Recognition of the metal-dependent hydrolase YfiT by a minibinder

A lone tryptophan, carried on a loop, is the most distinctive residue of this histidine-rich site on YfiT, a metal-dependent hydrolase from Planctomycetota. Its partner is a helical minibinder of 92 residues. All structures and binding effects described here are computed, and none is measured.

Target sequence: MSADQLIERYLAGPALLRQAVAGMTREQLLARPVAGKWSTLELVAHIADFEPVYLDRMKRTIAQHEPTMFSGDPDLFASKLAYHERDLEEELNLIAACRTHMGRILKTLPADAFHRCGIHTENGPMTLEKILTNIANHIPHHLPFVQEKRQALGV

Starting binder: GLTRAEKIFDKLYGIVDLLLTTGDASKMELDDIIRKAGKHLANLPNKKIRKYVRQGMKEHAKKKPDYKKLRKILRKLYKPMKKEYKRLQKAR

This is the structural model for those sequences.
């Protein structure tokens, strides 16, 4: 997949998520209709929390030589960062703003910039292309889980 | 085209790669990965991949699974899966 195609997928993600959760009430967003899985609101908050993480990873990989990228802990974030207090519209706006902002930067880059690497503490070197690929796929990865919850709720 | 077994493997690899490079897989995601990989155990390539999936299934079946151990098993699984994925890409 070309850099332009990856950027396009990355920028399309927020609208897909907004559409996936459209019309859900706060009660439905907070419900856990599927045993052992997050609510829709927790899932959206999870996506939102990793947007700044990936923003930092991409910016540092562009600007610095082989910056360190730390691992996150999704379960710890969900338990400690008030996921059931989050506001859906605020989370969706944060996600969209991060990607619009970063997309503008990414569109300025020459092709060889996507070969630059950051160093993941657990997984070693990762190219900018790989980092972008993974965040571009993060929303699509979660959309089936949103659909599963909506089906369980009958909405 | 890809065989059914190769399509299953390709999809599982894509999920594992995404999760391990984002951060640690959540408990929910570990549960889903181990269950899906275990369902298709006989169709997974390579004895090392099957060995690590069996280890994950054994831990996951416990009354109180150790998710730190499950994460370590998933990381051990990643390297041989990546190698097998590259082999399949060359063979197309």
């Amino acid at each position: 997949m070309s850099a332009d195609q990856l950027i396009e997928r990355y920028l399309a993600g927020p609208a897909l998520l907004r559409q996936a959760v459209a019309g859900m009430t706060r009660e439905q967003l907070l419900a856990r209709p599927v045993a052992g899985k997050w609510s829709t609101l927790e899932l959206v908050a999870h996506i939102a929390d990793f947007e700044p993480v990936y923003l930092d990873r991409m910016k540092r990989t562009i600007a610095q030589h082989e910056p360190t990228m730390f691992s996150g802990d999704p379960d710890l974030f969900a338990s400690k960062l008030a996921y059931h207090e989050r506001d859906l519209e605020e989370e969706l706006n944060l996600i969209a703003a991060c990607r619009t902002h970063m997309g503008r930067i990414l569109k300025t880059l020459p092709a060889d910039a996507f070969h630059r690497c950051g160093i993941h503490t657990e997984n070693g070197p990762m190219t900018l292309e790989k980092i972008l690929t993974n965040i571009a796929n993060h929303i699509p990865h979660h959309l089936p889980f949103v659909q599963e919850k909506r089906q369980a709720l009958g909405v | 085209g890809l065989t059914r077994a190769e399509k299953i493997f390709d999809k599982l690899y894509g999920i594992v790669d995404l999760l391990l490079t984002t951060g640690d897989a959540s408990k929910m995601e570990l549960d889903d990965i181990i269950r899906k990989a275990g369902k298709h155990l006989a169709n997974l390539p390579n004895k090392k991949i099957r060995k690590y999936v069996r280890q994950g299934m054994k831990e996951h079946a416990k009354k109180k699974p150790d998710y730190k151990k499950l994460r370590k098993i998933l990381r051990k699984l990643y390297k041989p899966m990546k190698k097998e994925y590259k082999r399949l890409q060359k063979a197309r």

The binder meets the target mainly through helix 1, helix 2 and the loop between them, with further contacts from helix 4. Each candidate is made from the running best and compared with it.

1. Introduced into the starting binder, D24F is a large predicted improvement for binding. The loop aspartate makes backbone hydrogen bonds with target S71 and G72 but sits near the like charge of target D73. Phenylalanine instead nestles among target F50, V53, S71, G72, P74 and F77, while binder G23 and E29 gain hydrogen bonds to target G72 and H142, respectively. Nonpolar burial and relief of repulsion probably both contribute. D24F is carried forward.

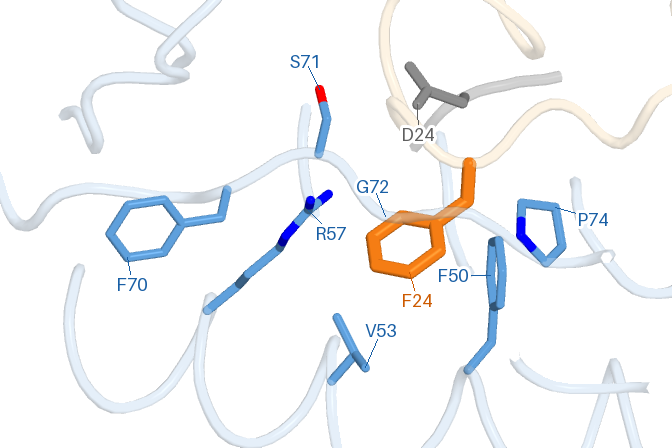
D24F, with the old side chain in gray, the new one in orange, and target residues including F50, V53 and P74 in blue. The close-ups each come from a single predicted structure, whose polar contacts are dashed; the description keeps to bonds found in a majority of the models.

2. Computationally, the binder carrying T22F+D32W binds much less favorably than the running best. On helix 1, F22 reaches more target residues than threonine, adding Y54, I135 and H138, but binder F24 loses target F50 and V53, which suggests that the two rings compete for space. On helix 2, W32 stays against target F145 but forfeits the salt bridge to target K37. Either mutation could be responsible.

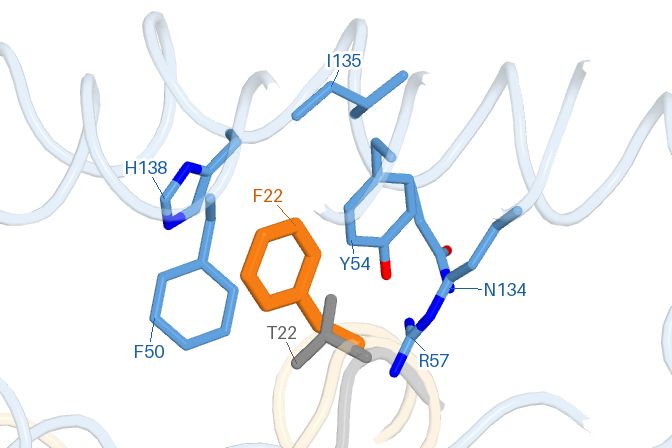
T22F beside target F50, Y54, N134 and H138.

3. The predicted binding call for L20E is a large loss. L20, on helix 1, makes a backbone hydrogen bond with target N123, whereas the mutant cannot be placed reliably on the target. Repulsion from neighboring target E122 is one possible cause.

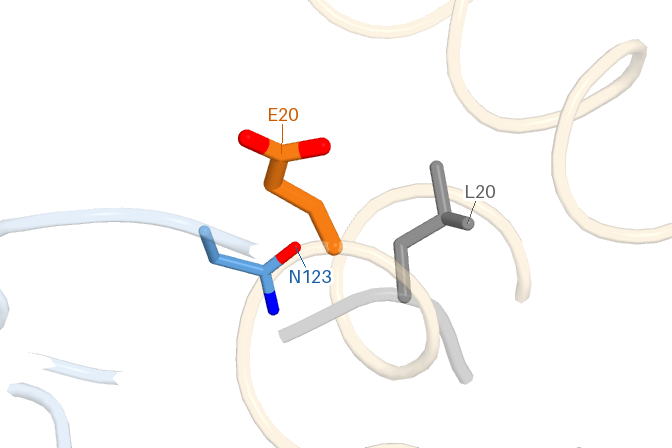
L20E beside target N123.

4. The expected effect of I15H on affinity is detrimental. Both side chains only graze target H141 from helix 1, although binder E29 loses its hydrogen bond to target H142. Direct contacts explain little here; histidine may disturb the binder's own packing.

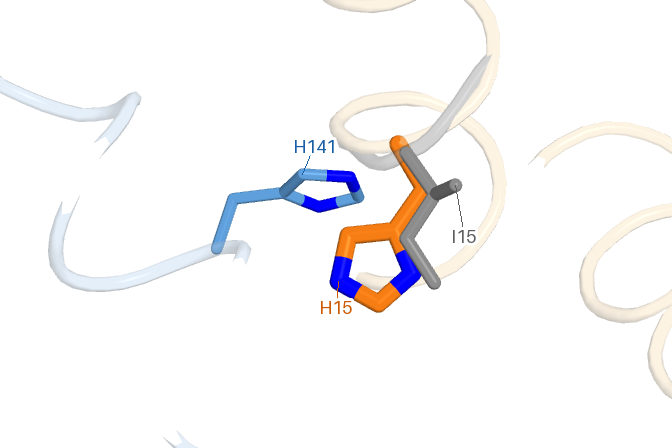
I15H near target H141.

5. Introduced into helix 2, M28D is a large predicted setback for binding. Methionine lies against target K37 and W38, while aspartate keeps only the lysine contact and forms no salt bridge. A short, charged group seems a poor substitute for a flexible, nonpolar cover on the tryptophan ring.

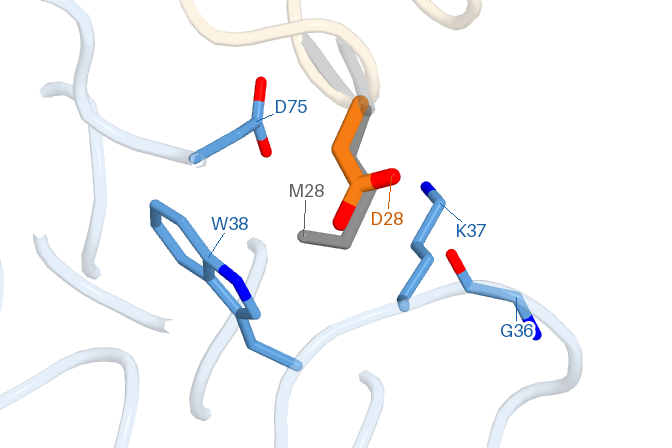
M28D beside target K37 and W38.

6. In the model, the binder carrying L20F binds unfavorably compared with the running best. Phenylalanine keeps the backbone hydrogen bond with target N123 and also leans on that residue, but binder E29 parts from target H142. Extra bulk here may shift how the binder sits.

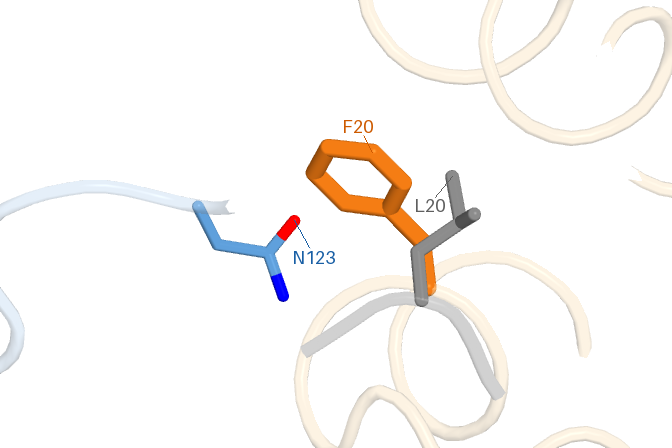
L20F beside target N123.

7. For L19N+T21V, the computed call is a large loss of binding. In the running best, these helix 1 residues have unequal roles: L19 just brushes target H141, while T21 rests against target K130 and hydrogen-bonds to target N134. The candidate has no dependable bound arrangement. Removal of the hydroxyl or of the nonpolar leucine could each matter.

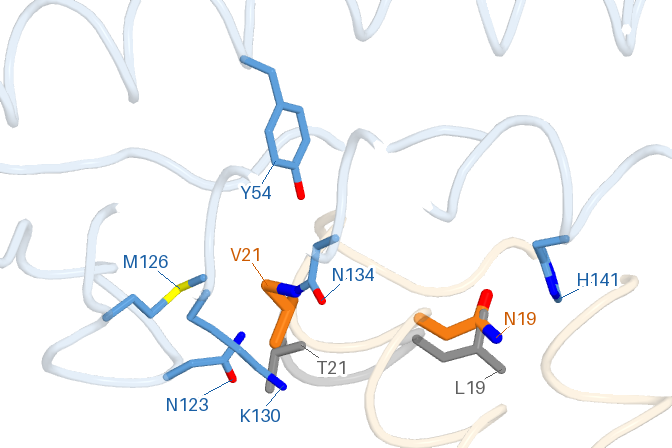
L19N+T21V with target residues including K130, N134 and H141.

8. The predicted effect of D17W+T22K on affinity is strongly detrimental. Before mutation, D17 on helix 1 forms a salt bridge with target K130, and T22 touches target F50 and N134 and makes a backbone hydrogen bond with target R57. The new contacts are uncertain. Losing an ion pair and placing lysine near an arginine are both plausible costs.

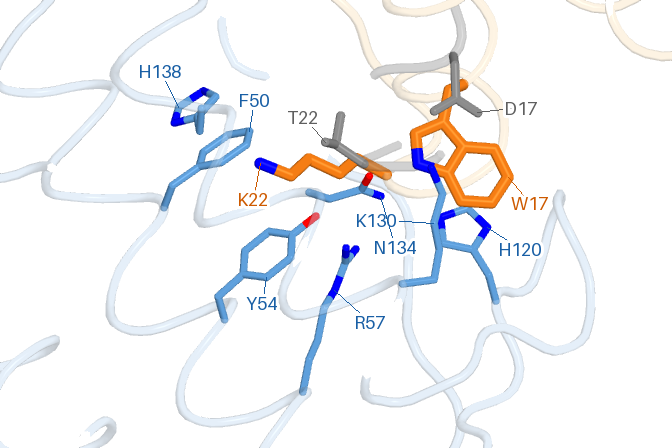
D17W+T22K laid onto the earlier design's pose, with target F50, R57, K130 and N134.

9. Introduced together, D17E+T21V are a large modelled setback for binding. Glutamate preserves the salt bridge to target K130. Valine touches target M126 and N134 and makes backbone hydrogen bonds with target R57 and H120, but lacks the hydroxyl to bond with N134. Binder T22 and G23 also lose their backbone bonds to the target. Both candidates containing T21V fare poorly, which points to the hydroxyl, although neither isolates it.

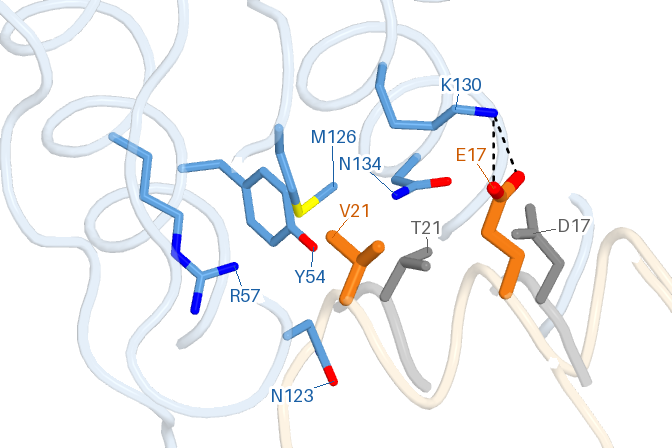
D17E+T21V with target R57, M126, K130 and N134.

10. Computationally, the binder carrying L20V binds favorably compared with the running best. The backbone hydrogen bond with target N123 persists, and binder R71, on helix 4, gains a salt bridge to target D75. Valine adds no contact of its own, so the benefit may be indirect, with a compact nonpolar group seating the binder better than leucine, phenylalanine or glutamate. L20V joins D24F in the running best.

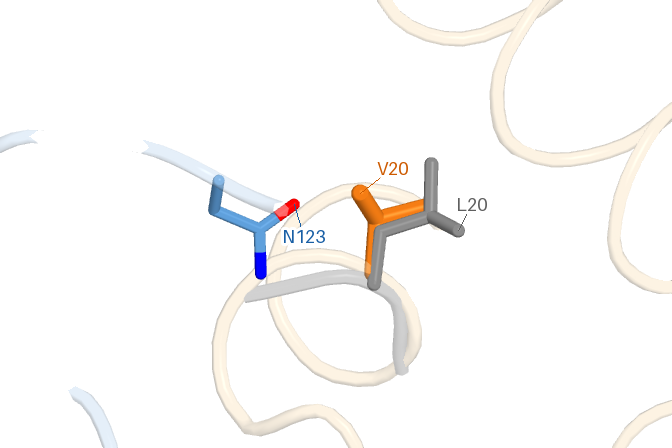
L20V beside target N123.

11. The predicted binding call for G23E is a large loss. The loop glycine shares a main-chain hydrogen bond with target G72. Glutamate trades it for contacts with target S71, H120, E122 and N123, and binder E29 loses its bond to target H142. Despite the added contacts, the loop may need glycine's conformational freedom, or may not tolerate an acid beside target E122.

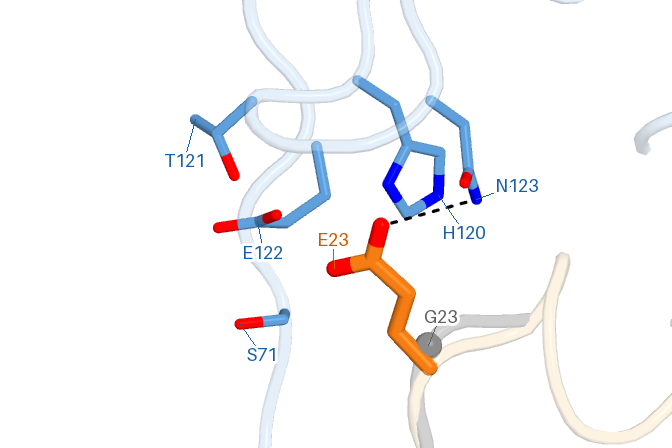
G23E among target S71, H120, E122 and N123.

12. The expected effect of L18T+V20T on affinity is strongly detrimental. L18, on helix 1, lies against target N134 and H141, whereas T18 holds no lasting contact. T20 retains the backbone bond with target N123, and binder T22 leaves target F50. The contacts implicate position 18, but this pair alone cannot apportion the loss.

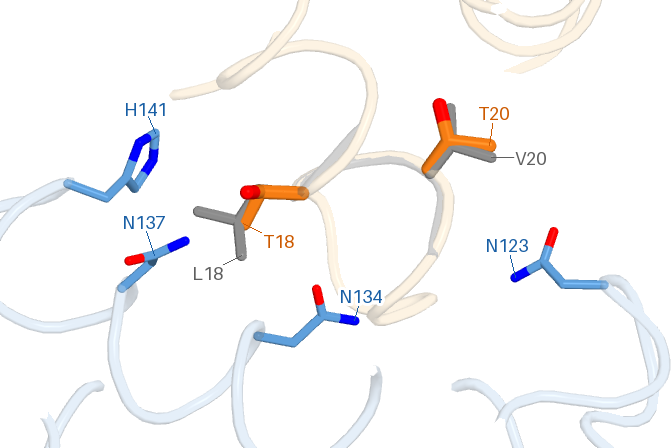
L18T+V20T with target N123, N134, N137 and H141.

13. Introduced alone, L18T is a large predicted setback for binding. Its contacts with target N134 and H141 again disappear, along with those of binder T22 with target F50, and binder E29 loses its hydrogen bond to target H142. Threonine is probably too short and polar to replace leucine. L18T thus suffices for a large loss, leaving the effect of V20T unresolved.

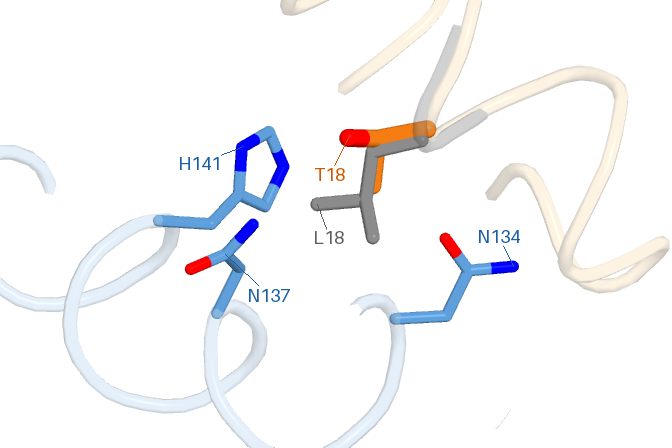
L18T beside target N134, N137 and H141.

14. In the model, the binder carrying T22G+R71K binds more favorably than the running best. Glycine gives up threonine's packing against target F50, Y54 and N134, and its backbone hydrogen bond is with target Y54 instead of R57. Binder F24 exchanges target V53 and S71 for Y54 and H138, while binder G23 loses its bond to target G72. K71 drops the salt bridge to target D75 and finds no stable partner. Glycine may make room for F24, consistent with the losses in candidates with bulky residues at 22, but neither mutation is tested alone. Both are carried forward.

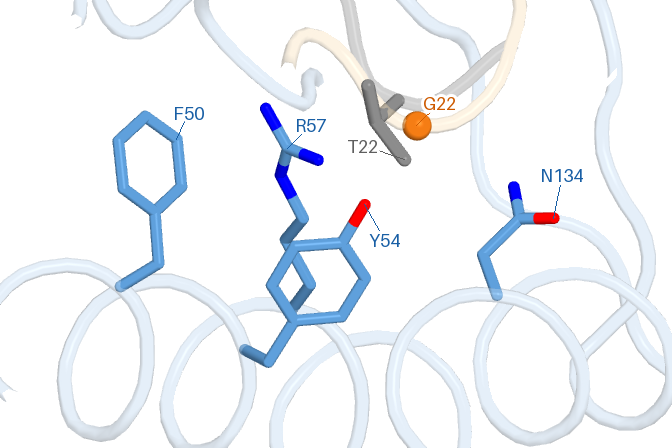
T22G beside target F50, Y54, R57 and N134.

15. For L18R, the computed call is a large loss of binding. Leucine now contacts target N134, N137 and H141; with arginine, no trustworthy complex emerges. Together with L18T, this suggests that the position needs a nonpolar side chain of moderate length.

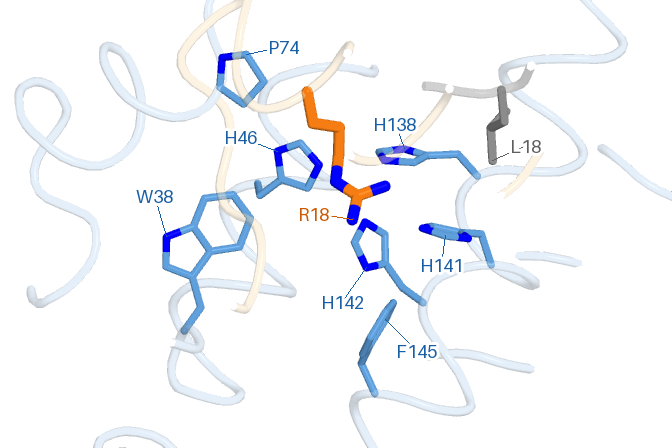
L18R laid onto the earlier design's pose, with target W38, H46, H138, H141 and H142.

16. The predicted effect of R75E on affinity is strongly detrimental. R75, on helix 4, lies along target E122 and forms a salt bridge with it. The mutant's placement is uncertain, but charge reversal presumably turns that attraction into repulsion.

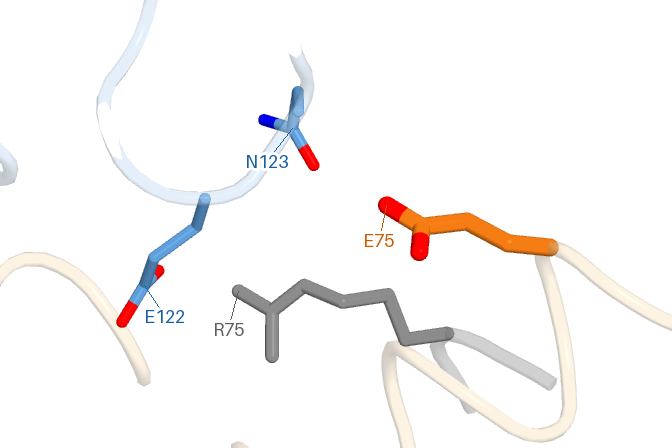
R75E laid onto the earlier design's pose, with target E122 and N123.

The best design overall is candidate 14, which carries L20V+T22G+D24F+R71K. Its interface is modelled with confidence, and it is predicted to bind far better than the starting binder.

Final binder: GLTRAEKIFDKLYGIVDLLVTGGFASKMELDDIIRKAGKHLANLPNKKIRKYVRQGMKEHAKKKPDYKKLKKILRKLYKPMKKEYKRLQKAR

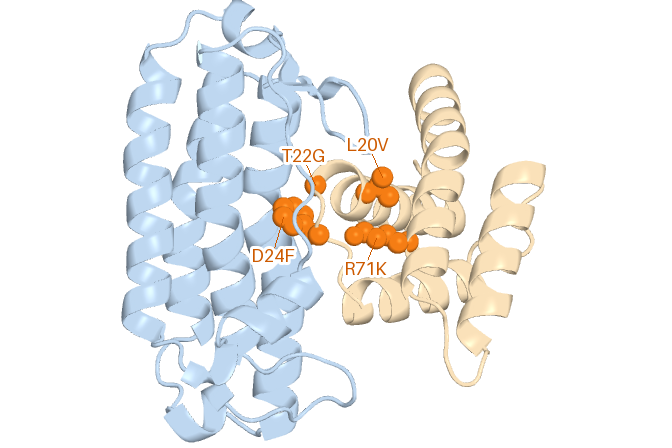
The final complex, with the target in pale blue, the binder in pale orange and the side chains that differ from the start as orange spheres.

Against this target, the predictions favor nonpolar anchors on the binder: an aromatic ring at 24 against target F50, Y54 and H138, leucine at 18 against target N134, N137 and H141, and methionine at 28 over target W38. They also favor a compact nonpolar residue at binder position 20, glycine at 23, and a positive charge at 75 facing target E122. Evidence from paired mutations, which is less certain, supports threonine at 21 for target N134, glycine at 22, and acids at 17 and 32 opposite target K130 and K37.

The changes to avoid in the binder are acids at 20, 23, 24, 28 or 75, polar replacements at 15 or 18, and bulk at 20 and probably 22. A larger side chain can add contacts and still lower predicted affinity, so each mutation is best judged by what happens across the whole interface.